Scientist: The target is Neisseriaceae rod shape-determining protein RodA, possibly one domain of it: MQFNDQTPLAPVAIDSYTAGEIIINQTAYTHNVQLGDNVALFAHASPHDLTLADFQAALHAGAQIILIGTGEKQQFLSPKLAAALSAHGAALECMTTAAACRTYALLASEGRRVWAWLWV

The starting nanobody is: EVQLVESGGGLVQPGGSLRLSCAASGFTLNGLLYIHWVRRAPGKGEELVARILIGIGLTYYADSVKGRFTISADISKNTAYLQMNSLRVEDTAVYYCARQEFGLSWYFSFGGADHWGQGTLVTVSS

Backbone model:
């Protein structure tokens, strides 16, 4: 059986979210997820653990928006991190994970280049 | 032309209520868009009071007003509102609404707000 190395760009589609569970492309995740070209898990316990280095792949990919779903309560990251990302052409937007899921869907439907970090 | 017009300010006693309106024209309050309420007390700088992300309904409130103020929007009237309850003397200020496009600036900066209203005066005194 041959494998095709050229994976077509499949949309990362959030099907549903409730606290503790997110369903993406019909797969359930119970841990925090990073959405970029693919779905990946990440282990940061708090949004405040994020640094500029965490966004290198998103910046290389030309992400226009870095979207942070901070869980059930809205949290805000440092203004210095936001400014650093803006200098690299990416706007940092933080909100609850539920709001981030809706925002991600809207951005994707408009063809915007968004990478997301979602605390589930 | 994009405009924001505030109204509803006035004189009120401590413990009273006011509702401020921010009527938008030249654009529609829909999609991914921030509306901010910002206040400037006499002799002080500007303070973000509340904001709403239109389209999503996500809100933010300064700690000083949390539980007393409510921001909302009525898309059919193209108007945002600030309901202010349990008013205190320290809430005395000129209140402005401002528009900011989503994804253009970091979220505590007014530098990304591209249109501001003229302001409406709220005076809380006994």
């Amino acid at each position: 059986m041959q494998f095709n190395d050229q994976t077509p760009l499949a949309p990362v589609a959030i099907d549903s979210y409730t606290a503790g569970e997110i369903i993406i492309n019909q797969t359930a995740y119970t841990h925090n997820v990073q959405l970029g070209d693919n779905v990946a898990l990440f282990a940061h316990a708090s949004p405040h653990d994020l640094t500029l280095a965490d966004f290198q792949a998103a910046l290389h990919a030309g992400a226009q928006i870095i979207l942070i779903g901070t869980g059930e309560k809205q949290q805000f990251l440092s203004p210095k991190l936001a400014a650093a990302l803006s200098a690299h052409g990416a706007a940092l937007e933080c909100m609850t994970t539920a709001a981030a899921c809706r925002t991600y869907a809207l951005l994707a439907s408009e063809g915007r280049r968004v990478w997301a970090w979602l605390w589930v | 032309e994009v405009q924001l017009v505030e109204s509803g300010g006035g004189l009120v006693q401590p413990g009273g209520s006011l509702r401020l309106s921010c009527a938008a024209s030249g654009f529609t309050l829909n999609g991914l868009l921030y509306i901010h309420w910002v206040r400037r007390a006499p002799g002080k700088g500007e303070e973000l009071v509340a904001r709403i992300l239109i389209g999503i309904g996500l809100t933010y409130y300064a700690d000083s007003v949390k539980g007393r103020f409510t921001i909302s929007a009525d898309i059919s009237k193209n108007t945002a509102y600030l309901q202010m309850n349990s008013l205190r003397v320290e809430d005395t200020a000129v209140y402005y609404c401002a528009r900011q496009e989503f994804g253009l600036s970091w979220y505590f900066s007014f530098g990304g707000a591209d249109h501001w209203g003229q302001g409406t005066l709220v005076t809380v005194s006994s």

Where do they meet?

Colleague: Numbering each chain sequentially, the nanobody covers target Ile65, Phe76, Met95 and a helix bearing Thr103, Leu106 and Leu107. Amid this largely hydrophobic surface, target Glu93 makes hydrogen bonds with the binder. All structures and binding effects here are computed predictions, not measurements.

Scientist: What do the binder mutations Ile56→Leu and Leu58→Phe do in CDR2?

Colleague: They are expected to hurt binding. In the parent, our best design so far, Ile56 rests against target Ala99, Arg102 and Thr103, and Leu58 against target Gln74 and Met95. The candidate cannot be placed reliably. Both replacements remain hydrophobic, so shape may matter.

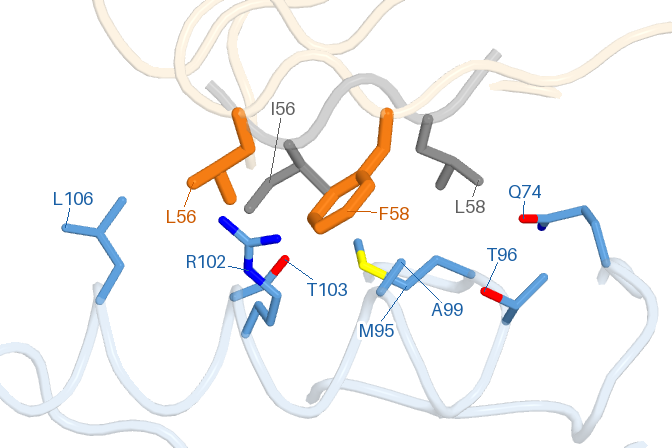
Ile56→Leu and Leu58→Phe near target Gln74, Met95 and Arg102, with old side chains gray, new ones orange and target residues blue. Only one of the repeated predictions is pictured each time, with dashes for its possible hydrogen bonds; a bond that most other predictions lack is treated as absent in the text.

Scientist: And Leu58→Tyr, with Phe102→Arg and Gly103→Asn in CDR3?

Colleague: Predicted binding is much weaker. The parent's Phe102 nestles among target Ile65, Glu93, Met95, Thr103 and Leu107, while its Gly103 backbone hydrogen-bonds to target Glu93. No dependable pose emerges. Burying a charge could be costly, though no mutation is isolated.

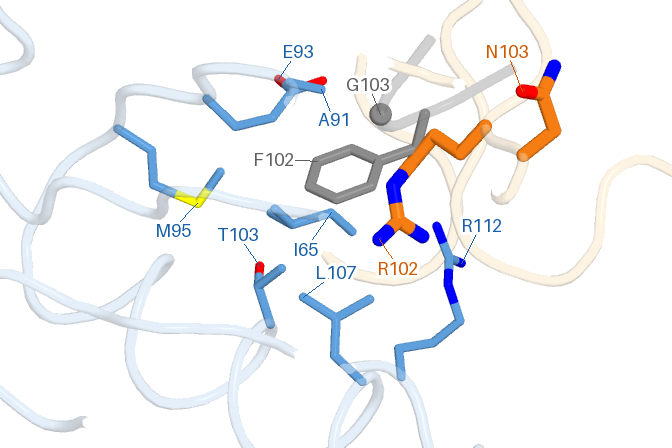
Phe102→Arg and Gly103→Asn overlaid on the parent's pose, near target Ile65, Glu93 and Leu107.

Scientist: What about Ile56→Trp with Phe108→Lys?

Colleague: That candidate comes out behind in the prediction. The parent's Phe108, in CDR3, touches target Phe76, but the new contacts are uncertain. Tryptophan may be too bulky for isoleucine's place against the target helix.

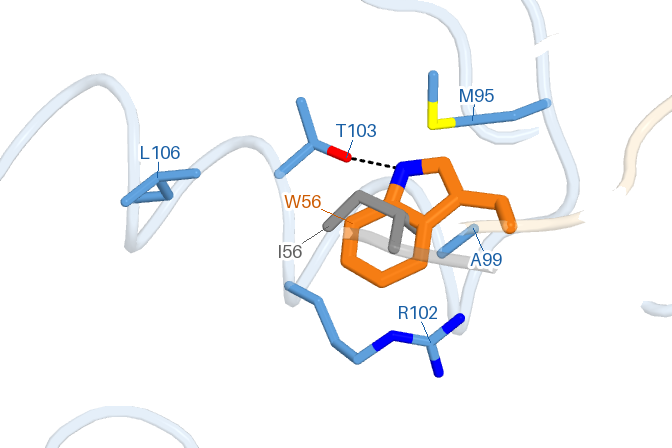
Ile56→Trp beside target Ala99, Arg102 and Thr103.

Scientist: Leu104→Ala and Phe108→Pro, both in CDR3?

Colleague: They are predicted to improve binding, so this becomes the parent. Binder Leu104 only grazes target Ala91, and alanine grazes that residue and target Glu93. Proline gives up the packing on target Phe76. These contacts don't explain the gain; perhaps proline favors a useful loop shape.

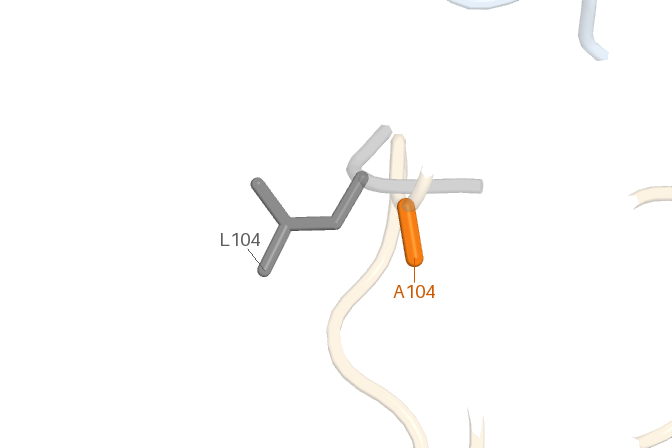
Leu104→Ala, with no target residue close enough to draw.

Scientist: How do Leu53→Ser, Phe102→Lys and Tyr107→Phe fare?

Colleague: They are predicted to be strongly deleterious. In the parent, CDR2's Leu53 brushes target Met95 and Thr103, and CDR3's Tyr107 meets target Phe76. The candidate's placement is unresolved, but a charge again replaces binder Phe102, plausibly a poor match for its greasy surroundings.

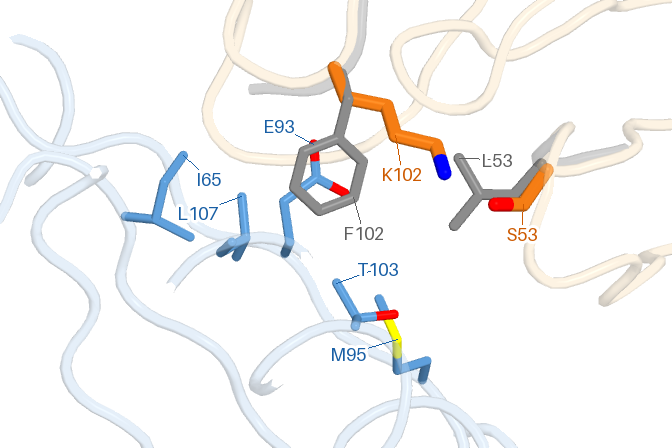
Phe102→Lys and Leu53→Ser overlaid on the parent's pose, near target Ile65, Met95 and Leu107.

Scientist: What about Phe102→Val with Gly103→Leu?

Colleague: This pair falls far behind in the prediction, with no trustworthy pose. Valine may underfill the ring's space by target Ile65 and Leu107, while leucine may disturb the backbone that bonds to target Glu93.

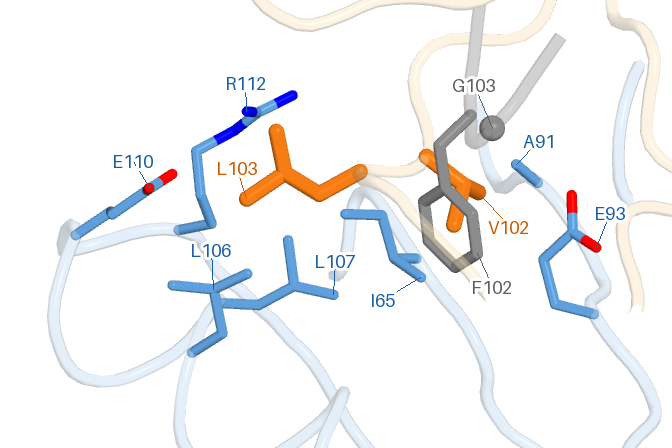
Phe102→Val and Gly103→Leu near target Ile65, Glu93 and Leu107.

Scientist: And Gly103→Lys with Ala104→Ile?

Colleague: They are expected to hurt binding badly. The parent's small residues lie by target Glu93 and Ala91. The new arrangement is uncertain, but larger side chains could crowd this spot, or the loop may need glycine's backbone freedom.

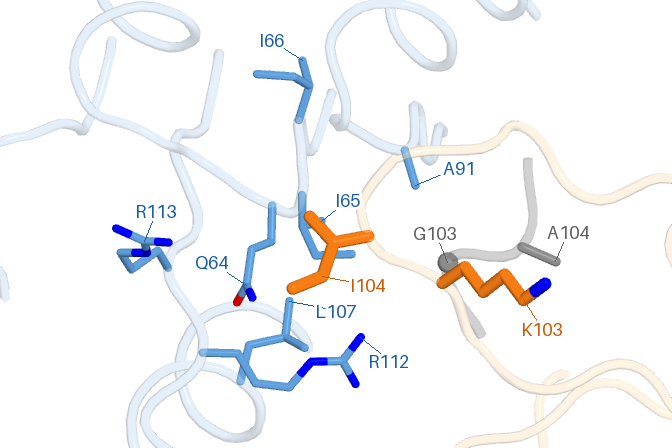
Gly103→Lys and Ala104→Ile overlaid on the parent's pose, near target Ile65, Ala91 and Arg112.

Scientist: What happens with Ile56→Met and Tyr107→Phe?

Colleague: Predicted binding is weaker. Methionine keeps the packing on target Arg102, but loses the backbone hydrogen bond to it and the contacts with target Ala99 and Thr103. Binder residue 107 leaves target Phe76, and binder Phe102 leaves target Ile65. Branched isoleucine may fit the helix better than flexible methionine.

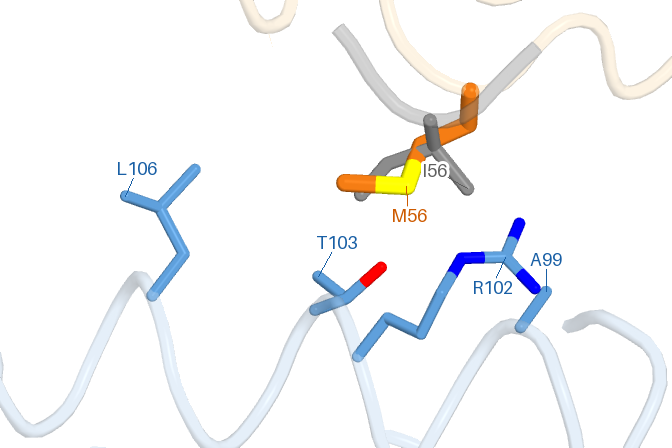
Ile56→Met beside target Ala99, Arg102 and Thr103.

Scientist: Leu32→Val in CDR1, together with Leu53→Asp?

Colleague: They are predicted to impair binding severely. The parent's Leu32 lies against target Thr103, Leu106 and Leu107. Without a reliable model of the complex, I can only infer that valine reaches too little, or that aspartate is unwelcome beside target Met95.

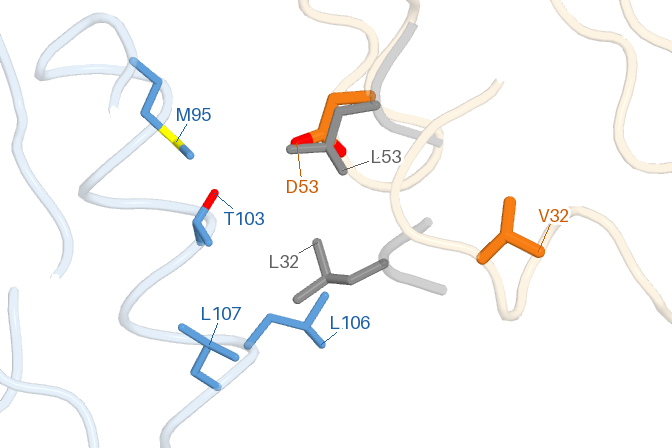
Leu32→Val and Leu53→Asp overlaid on the parent's pose, near target Met95, Leu106 and Leu107.

Scientist: How about Leu58→Ala with Ser109→Gly in CDR3?

Colleague: This candidate comes out ahead in the prediction and becomes the parent. Alanine trades packing on target Gln74 and Met95 for glancing contact with target Ala99 and Arg102. Binder Arg51 now hydrogen-bonds to target Gln74 and the Cys94 backbone, and binder Leu53 settles on target Met95, suggesting that the smaller residue makes room.

Meanwhile, binder Leu32 loses target Thr103, and binder Ile56 loses target Ala99 and its bond to target Arg102. Binder residue 109 makes no lasting contact either way, though it could contribute indirectly.

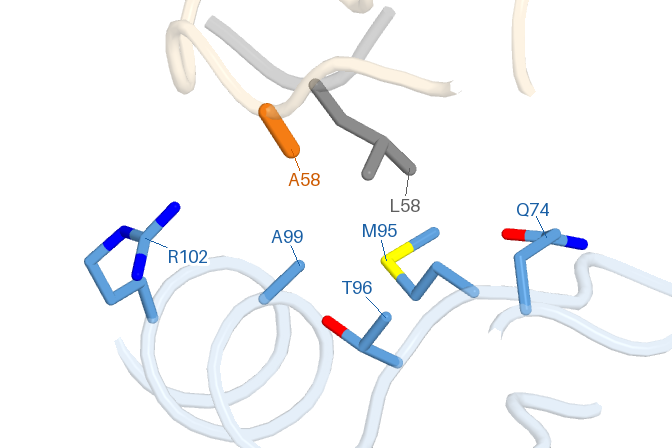
Leu58→Ala near target Gln74, Met95, Ala99 and Arg102.

Scientist: And Leu53→Tyr with Tyr107→Val?

Colleague: Predicted binding is far weaker. The new tyrosine keeps target Met95 and adds target Thr103, while valine loses the contact that the parent's Tyr107 now has with target Pro79. Binder Ile56 and Trp106 gain target Ala99 and Pro79 respectively, but binder Leu32 loses target Leu106. The larger ring may shift the fit, though the contacts don't explain so large a drop.

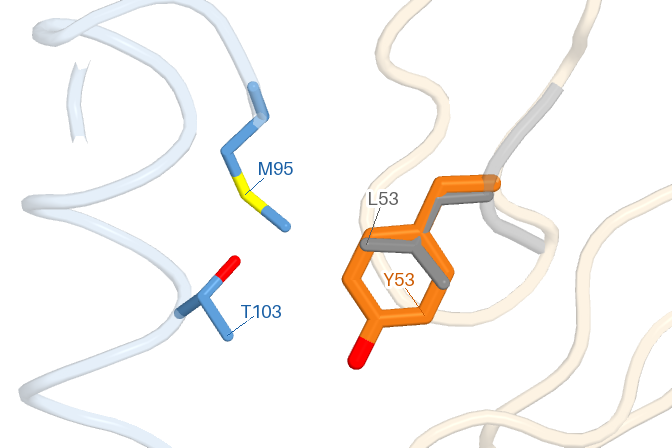
Leu53→Tyr beside target Met95 and Thr103.

Scientist: What of Ile54→Leu in CDR2, with Glu101→Arg and Tyr107→Ser in CDR3?

Colleague: Together they are predicted to be beneficial, and all three carry forward. Binder residue 54 has no stable contact before or after, and serine gives up target Pro79. Binder residue 101 only skims target Glu93 in either form, but reversing its charge may relieve repulsion. No single mutation can take the credit.

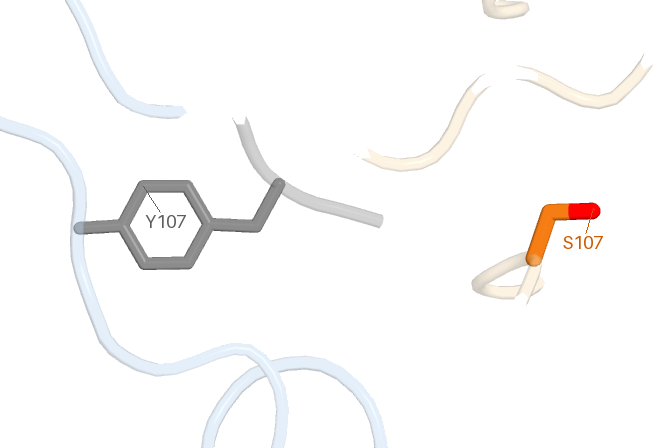
Tyr107→Ser, with the old binder overlaid on the new pose and no target residue close enough to draw.

Scientist: Ile56→Val and Ala104→Ser?

Colleague: They are predicted to impair binding. The parent's Ile56 spans target Arg102, Thr103 and Leu106; the shorter valine retains only the arginine, adding a backbone hydrogen bond to it. Serine keeps alanine's faint contacts. Hydrogen bonds from binder Arg51 to target Gln74 and binder Trp106 to target Ser86 also disappear, so the cost may extend beyond the helix packing.

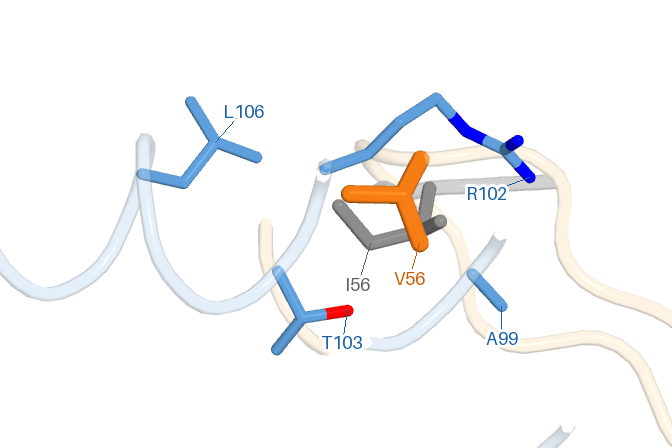
Ile56→Val beside target Arg102, Thr103 and Leu106.

Scientist: What about Leu32→Asp and Arg101→Phe?

Colleague: The prediction puts this candidate far behind, and its pose is unclear. Aspartate would bring charge to where leucine meets target Leu106, and phenylalanine removes a positive charge near target Glu93. Either could be responsible.

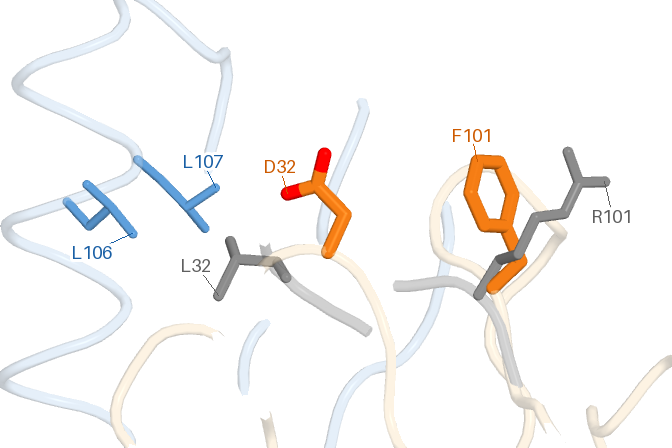
Leu32→Asp and Arg101→Phe overlaid on the parent's pose, near target Leu106 and Leu107.

Scientist: And Tyr34→Phe in CDR1, with Gln100→Tyr in CDR3?

Colleague: They are expected to hurt binding greatly. Phenylalanine still lies against target Glu93 but lacks the hydroxyl that bonds to it, and binder residue 100 loses its light touch there. Binder Ala104 and Ser105 gain hydrogen bonds to that glutamate, while binder Trp106 loses target Ala83 and Ser86. The new bonds apparently fail to compensate.

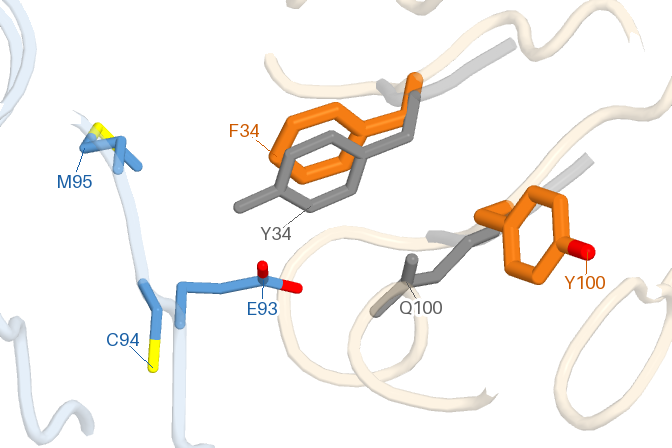
Tyr34→Phe and Gln100→Tyr near target Glu93, Cys94 and Met95.

Scientist: Which design is best overall?

Colleague: The one combining Ile54→Leu, Leu58→Ala, Glu101→Arg, Leu104→Ala, Tyr107→Ser, Phe108→Pro and Ser109→Gly. Its predicted binding is much stronger than the starting design's, and its interface is modelled confidently. Its sequence is: EVQLVESGGGLVQPGGSLRLSCAASGFTLNGLLYIHWVRRAPGKGEELVARILLGIGATYYADSVKGRFTISADISKNTAYLQMNSLRVEDTAVYYCARQRFGASWSPGFGGADHWGQGTLVTVSS

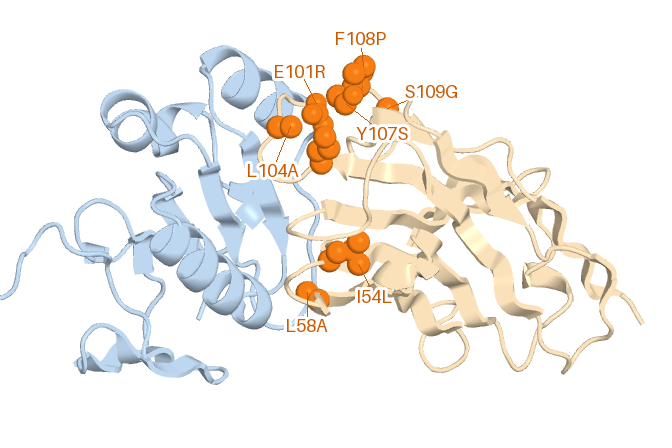
The final complex, with the target pale blue, the binder pale orange and side chains that differ from the start as orange spheres.

Scientist: So what does this target want from a binder?

Colleague: The predictions favor well-fitted hydrophobic side chains: binder Phe102 against target Ile65 and Leu107, binder Leu32 and Ile56 along the helix, and binder Leu53 on target Met95. They also favor hydrogen bonds from binder Tyr34 and Gly103 to target Glu93, and from binder Arg51 to target Gln74 and Cys94. Around these, binder Trp106 covers target Pro79, Ala82 and Ala83, binder Leu48 and Tyr60 meet target Phe76, and binder Asp63 forms a salt bridge with target Lys73.

On the binder, they lean toward alanine at 58 and 104 and arginine at 101. They disfavor charge at 32, 53 or 102, replacing Ile56 or Gly103, and removing Tyr34's hydroxyl. Because the mutations come in groups, each of these preferences remains an inference.